Q: What surface of the target does the binder cover?

A: The target is a bacterial DUF6036 domain-containing protein. The binder, an 87-residue helical minibinder, covers a helical patch rich in leucine and alanine, a glycine-serine loop with exposed backbone, and the partly polar end of another helix. The structures and binding effects all come from a model's predictions, with nothing measured at the bench.

Q: Here is the target: MSITPAAVEVIRALSAVLPRFGPWYLFGAQAVIAFGVPRLSADVDVTLRLAPESRHAFIDDMKAAAFELRAGDAELVRLTSVLPFVHSPTGMPVDVVLAGSGLEDEFLQRARPIRLEDVQVPTIDPEDLVIAKILAGRPKDLDDARGLWRIHGARLDAVRIRRVLQLLEDALAQNDLVPVFEEIQRHV

And here is the starting binder: SNRLYRQFLRAIVLFVSRYIPLDEDVLKEIVKIVKEAFNGADKEEVKAKFRKLLKKNGLSDDIIDLVDEFFDVLRDKFKDELKKEKQ

Folding the sequences together gives this model.
């Protein structure tokens, strides 16, 4: 199963806008599909490092590219750091996550291009996507992490994944991240 | 209960991790402050401790305000969920 023509159209349109504003990457379910895990997705998720002073210009340029910002609570946008759009030609929802200076900055530095038809798309590293899915922790996220590991696990840095998860477990005094990754590794 | 408590603690740590590089000692300090709040510590004292810690770690006032607001929303949600468990 591959990324649908509608999703490719959306990602192509994003690729024409986002680079003018900063580094970005594709993530979420479309990235999962791009890495070969069979599943369906009806939306597109990207992360963008956007200077605060460029926000109005970004929203205007997105609108010019047929991405309408959904009417929403400005407080909700502030709290989540997510700008929710709809791509009018396809009706596809698009969430633009405004990158913070922590984990998302690291993901930006590690992002690598993938080829989708005629477009080179910066995309979250599959290793980081595994980490993010384990952290999200819902059944569908863990299914995605299992699929990613099954296909890519031989090429991923398991020591790094464990180290990130262990750091969070130790800080939280919890033990429900590393064992989840270990179970995923056992179900190759 | 313990599961609910762990979920809310994890949520705040993950939120802060969007803005501060992963550092075990800093995250442990955050966890300590959050535990005090969930155990009934004074709201303004907790906010002051959070602000001091986040400022020490290089966050701007705008981001610190955001973390404070997120924590208030999360604390209210934890209180509501705890009421549901006790019935």
């Amino acid at each position: 199963m591959s990324i649908t023509p509608a999703a490719v159209e959306v990602i192509r349109a994003l690729s024409a806008v986002l680079p003018r504003f900063g580094p970005w990457y594709l993530f979420g379910a479309q990235a999962v599909i791009a890495f070969g895990v069979p599943r369906l997705s009806a939306d597109v998720d990207v992360t963008l490092r956007l200077a605060p002073e460029s926000r109005h210009a970004f929203i205007d340029d997105m609108k010019a590219a047929a991405f309408e910002l959904r009417a929403g609570d400005a407080e909700l946008v502030r709290l989540t750091s997510v700008l929710p759009f709809v791509h009018s030609p396809t009706g596809m929802p698009v969430d633009v996550v405004l990158a913070g200076s922590g984990l998302e900055d690291e993901f930006l530095q590690r992002a690598r291009p993938i080829r989708l038809e005629d477009v080179q798309v910066p995309t979250i590293d599959p290793e980081d996507l595994v980490i993010a899915k384990i952290l999200a922790g819902r059944p569908k996220d863990l299914d995605d992490a299992r699929g990613l590991w099954r296909i890519h696990g031989a090429r991923l840095d398991a020591v790094r994944i464990r180290r990130v998860l262990q750091l969070l477990e130790d800080a939280l005094a919890q033990n429900d991240l590393v064992p989840v990754f270990e179970e995923i590794q056992r179900h190759v | 209960s313990n599961r609910l408590y762990r979920q809310f603690l994890r949520a705040i740590v993950l939120f802060v991790s969007r803005y501060i590089p992963l550092d075990e000692d800093v995250l442990k300090e955050i966890v300590k402050i959050v535990k005090e709040a969930f155990n009934g510590a004074d709201k303004e004292e907790v906010k002051a401790k959070f602000r001091k810690l986040l400022k020490k770690n290089g966050l701007s006032d705008d981001i610190i305000d955001l973390v404070d607001e997120f924590f208030d929303v999360l604390r209210d949600k934890f209180k509501d969920e705890l009421k549901k468990e006790k019935q």

What happens with tyrosine in place of the binder's Leu9 and arginine in place of Asp65?

A: Predicted affinity falls sharply. Originally, Leu9 rests against target Leu172, and Asp65 grazes target Arg78. The altered binder cannot be placed reliably, so there are no new contacts to explain the loss. The starting sequence remains the working design.

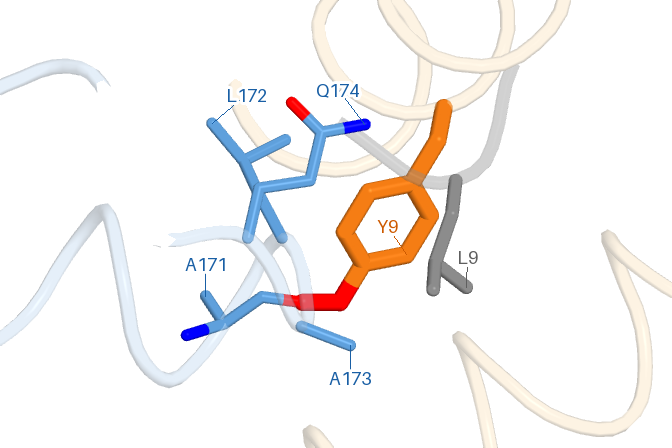
Tyrosine (orange) in place of binder Leu9 (gray), with target Ala171, Leu172, Ala173 and Gln174 in blue. Each close-up shows one of several predicted models, with close polar atoms joined by dashes; some don't hold up in repeat predictions, and the text doesn't count them.

Q: What about valine in place of Ser17?

A: This is predicted to improve binding and becomes the working design. Position 17, in the first helix, keeps its backbone hydrogen bond to target Leu103 while packing less against it, and binder Leu22 gains contact with target Val164. A small nonpolar side chain may suit these hydrophobic surroundings better.

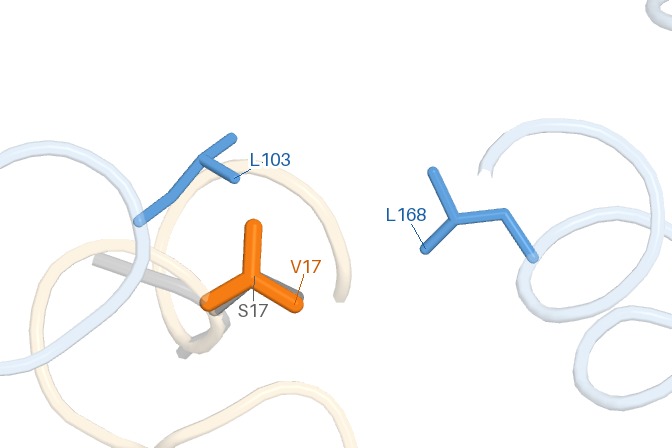
Valine in place of binder Ser17, with target Leu103 and Leu168.

Q: And valine in place of Ile20, with methionine in place of Leu27?

A: That gives a large predicted loss. Loop position 20 still only brushes the target, and Met27 meets target Ala171 as leucine does. Farther off, binder Arg6 leaves target Gln174, and binder Arg10 loses its salt bridge to target Asp176, suggesting a shifted fit.

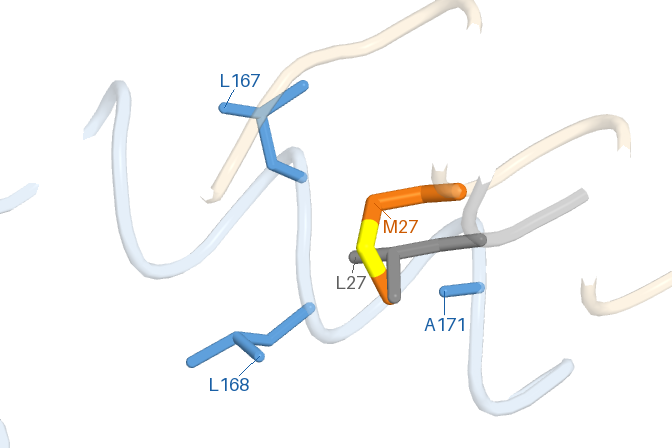
Methionine in place of binder Leu27, with target Leu167, Leu168 and Ala171.

Q: How does leucine in place of Tyr19 fare, with valine in place of Ile20?

A: The predicted effect is strongly negative. Leu19 keeps the backbone hydrogen bond to target Ser101 but lacks tyrosine's contact with target Gly100 and its bond to target Ser81. Val20 stays peripheral. A flat ring may fit better against glycine, though neither change is isolated.

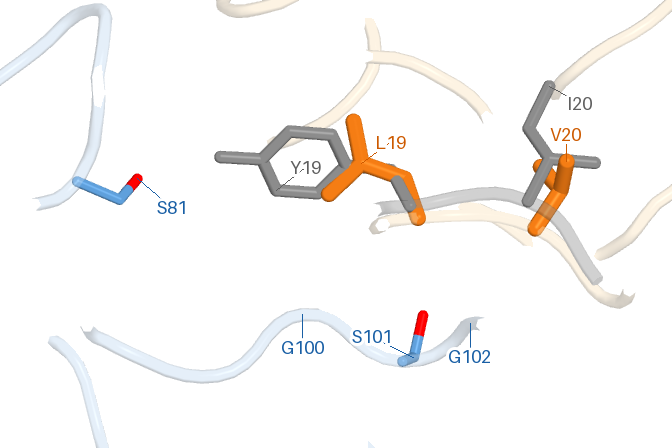
Leucine in place of binder Tyr19 and valine in place of Ile20, with target Ser81, Gly100, Ser101 and Gly102.

Q: What of lysine in place of Leu9 and aspartate in place of Glu24?

A: They are predicted to impair binding greatly. Lys9 still lies against target Leu172 and adds a hydrogen bond to its backbone, while Asp24 stays near the like charge of target Asp170. Binder Leu14 loses target Leu135. Putting a charge beside a hydrophobic patch may cost more than the new bond returns.

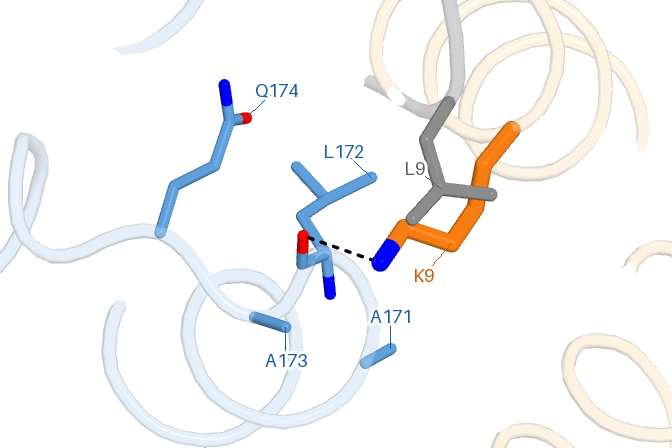
Lysine in place of binder Leu9, with target Ala171 through Gln174.

Q: Suppose the design has methionine in place of Leu27, threonine in place of Val34 and tyrosine in place of Phe70?

A: Predicted affinity falls. Tyr70 sits closer against target Leu79, Met27 keeps target Ala171, and position 34 has no lasting contact either way. The binder's Arg6 and Arg10 lose their respective links to target Gln174 and Asp176, which may outweigh the added packing.

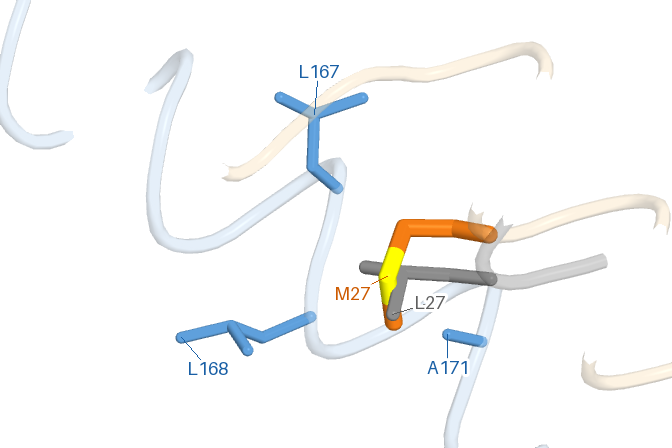
Methionine in place of binder Leu27, alongside target Leu167, Leu168 and Ala171.

Q: And alanine in place of Leu14, with tyrosine in place of Leu66?

A: The predicted loss is large. Leu66 touches target Arg78 and Leu79, whereas tyrosine makes hydrogen bonds along the target backbone from Arg78 to Ser81. Ala14 still reaches target Leu135. These contacts do not explain the loss, though alanine buries less surface and tyrosine may crowd its site.

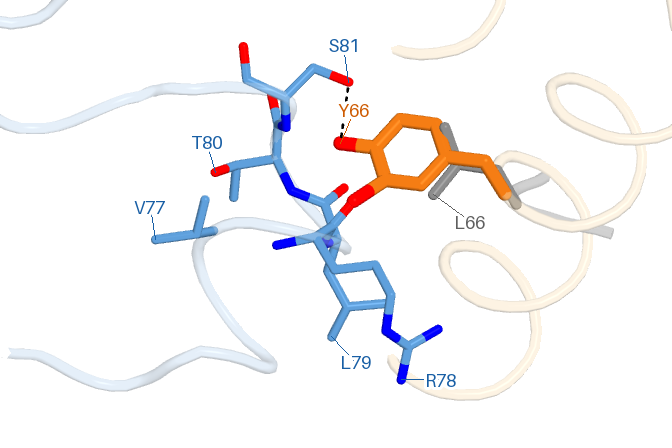
Tyrosine in place of binder Leu66, with target Val77 through Ser81.

Q: What about leucine in place of Ile30, glutamine in place of Leu66 and tyrosine in place of Phe70?

A: Predicted affinity rises, and all three join Val17 in the working design. Gln66 gives up leucine's packing on target Arg78 but forms hydrogen bonds with the target's Leu79 backbone and Ser81. Tyr70 settles against target Leu79 and Thr80, while Leu30 makes no regular contact. A flexible amide plausibly suits this helix end, but the credit cannot be divided.

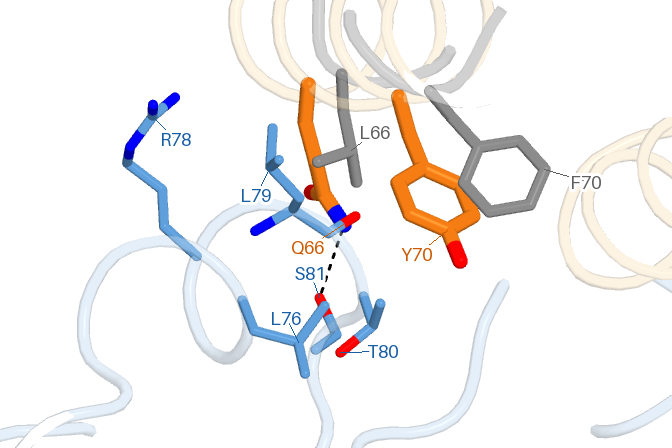
Glutamine in place of binder Leu66 and tyrosine in place of Phe70, with target Arg78 through Ser81.

Q: What does methionine in place of Leu27 do alone?

A: It is predicted to impair binding. Here leucine, in the second helix, nestles against target Leu167 and Leu168, and methionine trades these for target Ala171. Binder Arg10 also loses its salt bridge to target Asp176. Leucine seems the better fit with these particular neighbours.

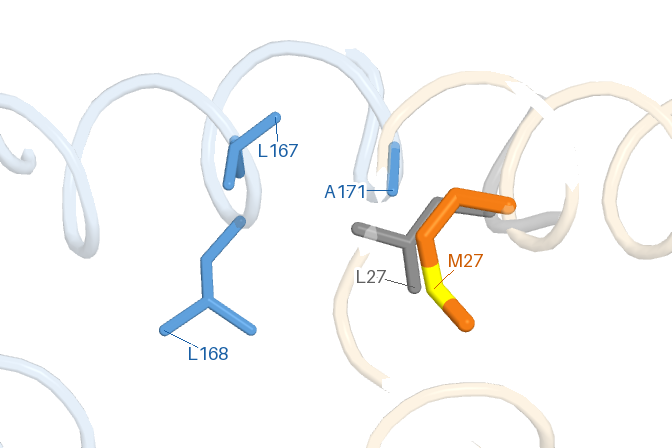
Methionine in place of binder Leu27, shown with target Leu167, Leu168 and Ala171.

Q: How about histidine in place of Leu22, tyrosine in place of Gln66 and tryptophan in place of Val73?

A: Predicted affinity falls steeply. Leu22 lies among target Val164, Leu167 and Leu168, of which histidine retains only Leu167. Tyr66 adds hydrogen bonds to the target backbone, and Trp73 gains packing against target Leu79. Lost hydrophobic contact or excess bulk could be responsible.

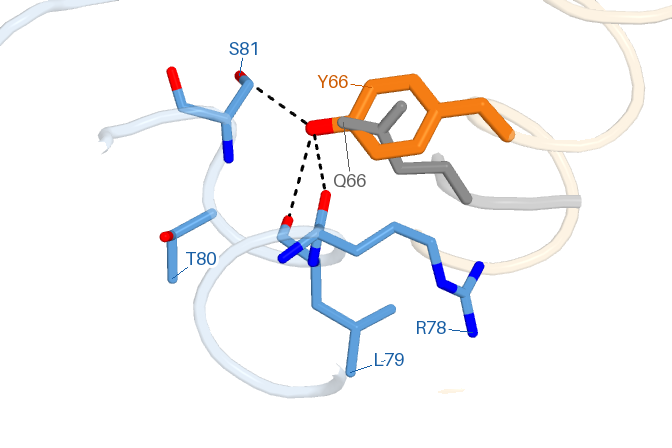
Tyrosine in place of binder Gln66, with target Arg78 through Ser81.

Q: And alanine in place of Val31, with tryptophan in place of Tyr70?

A: This brings a large predicted loss. Ala31 only skims target Ala171, where valine sits snugly, and Trp70 keeps target Leu79 but loses Thr80. Binder Arg10 also gives up its hydrogen bond to the backbone of target Leu135, so the pair may unsettle the wider interface.

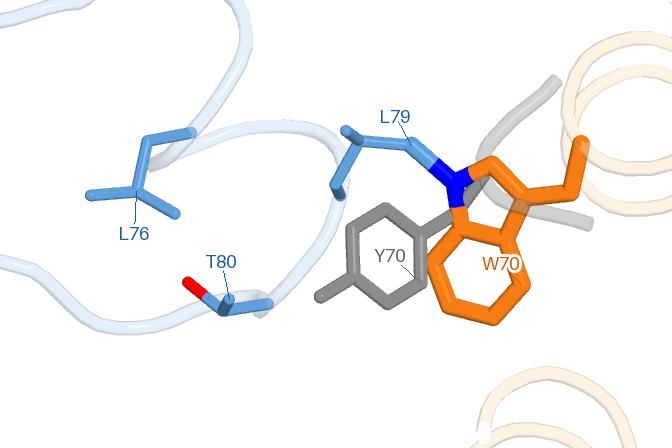
Tryptophan in place of binder Tyr70, with target Leu76, Leu79 and Thr80.

Q: What follows from tyrosine in place of Asn2 and glycine in place of Val31?

A: The predicted effect is positive, and both enter the working design. Position 2 has no stable contact before or after, and glycine gives up valine's packing on target Ala171. However, binder Val13 now reaches that alanine, and binder Arg10 and Leu14 reach target Leu172. Removing the side chain may let the first helix settle closer, although glycine is not tested alone.

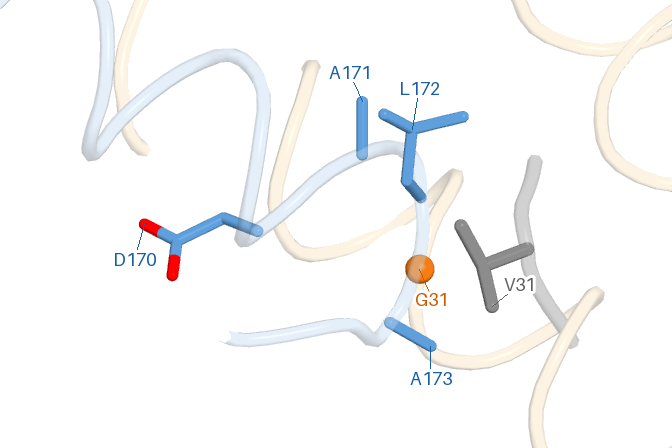
Glycine in place of binder Val31, with target Asp170 through Ala173.

Q: What about glutamate in place of Arg10, alanine in place of Ile20 and glutamine in place of Glu69?

A: Together they give a predicted loss. Glu10 stays against target Leu172 but lacks arginine's hydrogen bond to the backbone of target Leu135. Gln69 avoids repulsion from target Glu75 but reduces a salt bridge with target Arg78 to a hydrogen bond. Ala20 remains marginal. The lost polar interactions are a plausible cause.

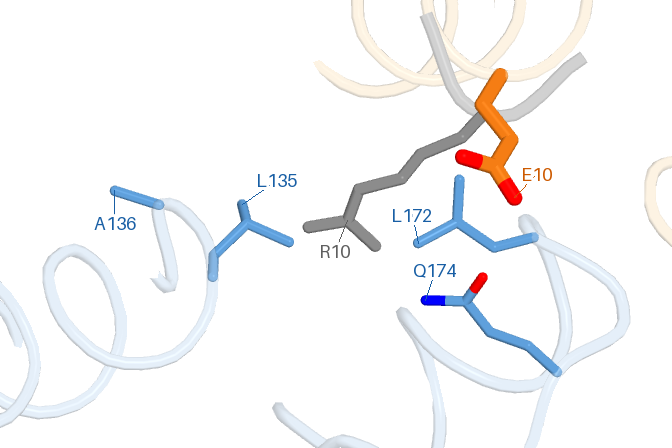
Glutamate in place of binder Arg10, with target Leu135, Ala136, Leu172 and Gln174.

Q: And phenylalanine in place of Tyr19, valine in place of Ile20 and methionine in place of Leu27?

A: This is a predicted gain, and the working design takes all three. Phe19 preserves the contacts with target Gly100 and Ser101, and tyrosine's bond to target Ser81 is already gone. Val20 stays at the fringe. Met27 keeps leucine's contacts with target Leu167 and Ala171, and both it and binder Gly31 gain backbone hydrogen bonds to that alanine. Glycine may allow a closer approach, which could explain why methionine fares differently here.

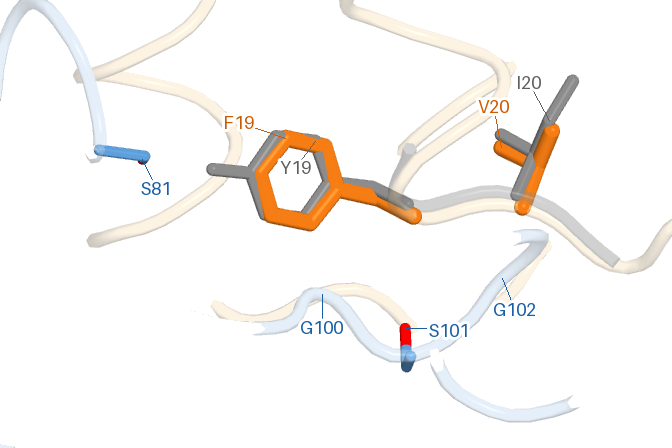
Phenylalanine in place of binder Tyr19 and valine in place of Ile20, with target Ser81, Gly100, Ser101 and Gly102.

Q: What of leucine in place of Tyr5, asparagine in place of Phe15 and valine in place of Glu45?

A: Predicted binding is essentially unchanged, so the working design stands. Positions 5 and 45 have no persistent target contact either way. Asn15 loses phenylalanine's contact with target Thr80, perhaps offset by a new hydrogen bond from binder Arg18 to target Ser81.

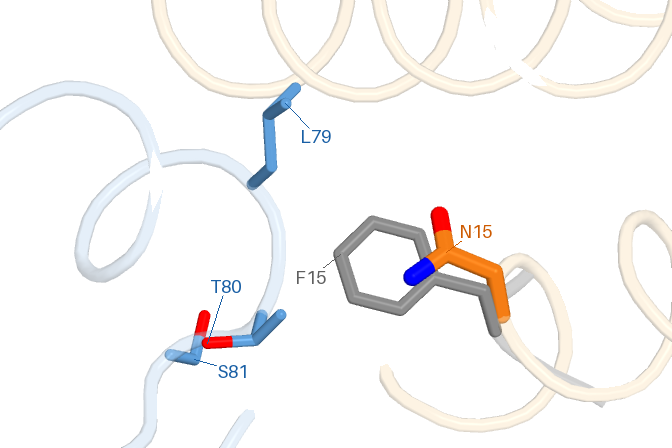
Asparagine in place of binder Phe15, with target Leu79, Thr80 and Ser81.

Q: Which design is best overall?

A: The one carrying Tyr2, Val17, Phe19, Val20, Met27, Leu30, Gly31, Gln66 and Tyr70. It shows a large predicted gain over the start, with a confidently modelled interface.

Its sequence is: SYRLYRQFLRAIVLFVVRFVPLDEDVMKELGKIVKEAFNGADKEEVKAKFRKLLKKNGLSDDIIDQVDEYFDVLRDKFKDELKKEKQ

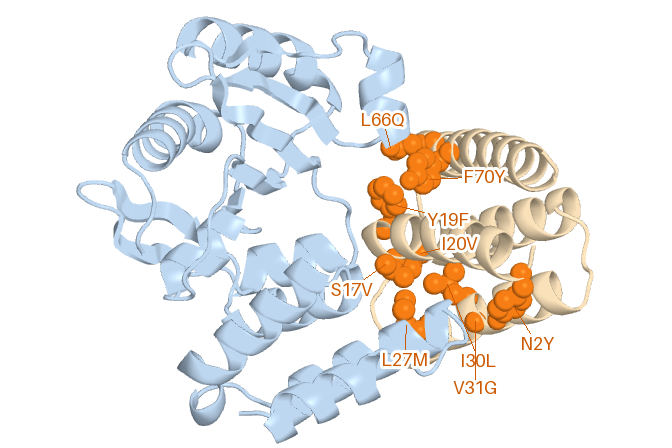
The whole final complex, with the target pale blue, the binder pale orange and side chains that differ from the start as orange spheres.

Q: What does this target want from a binder?

A: The predictions favor nonpolar side chains at binder positions 13, 14, 22 and 27, covering target Leu103, Leu135, Leu167, Ala171 and Leu172. Along the target's Gly100 to Leu103, they favor backbone pairing from binder Val17, Arg18 and an aromatic residue at 19. Binder Arg18 also forms a salt bridge with target Glu104, and binder Arg10 bonds to the backbone of target Leu135. Facing target Arg78 to Ser81, the favored design offers glutamine at 66. Methionine at 27 appears in a predicted gain only with glycine at 31.

The predictions argue against reversing the charge at binder position 10, shrinking 14, making 22 polar, removing the ring at 19, and placing tyrosine or lysine at 9, tyrosine at 66 or tryptophan at 70 or 73. These warnings come from combined changes and are tentative. Overall, the predictions seem to favor a close fit across the whole surface over extra contacts at any one position.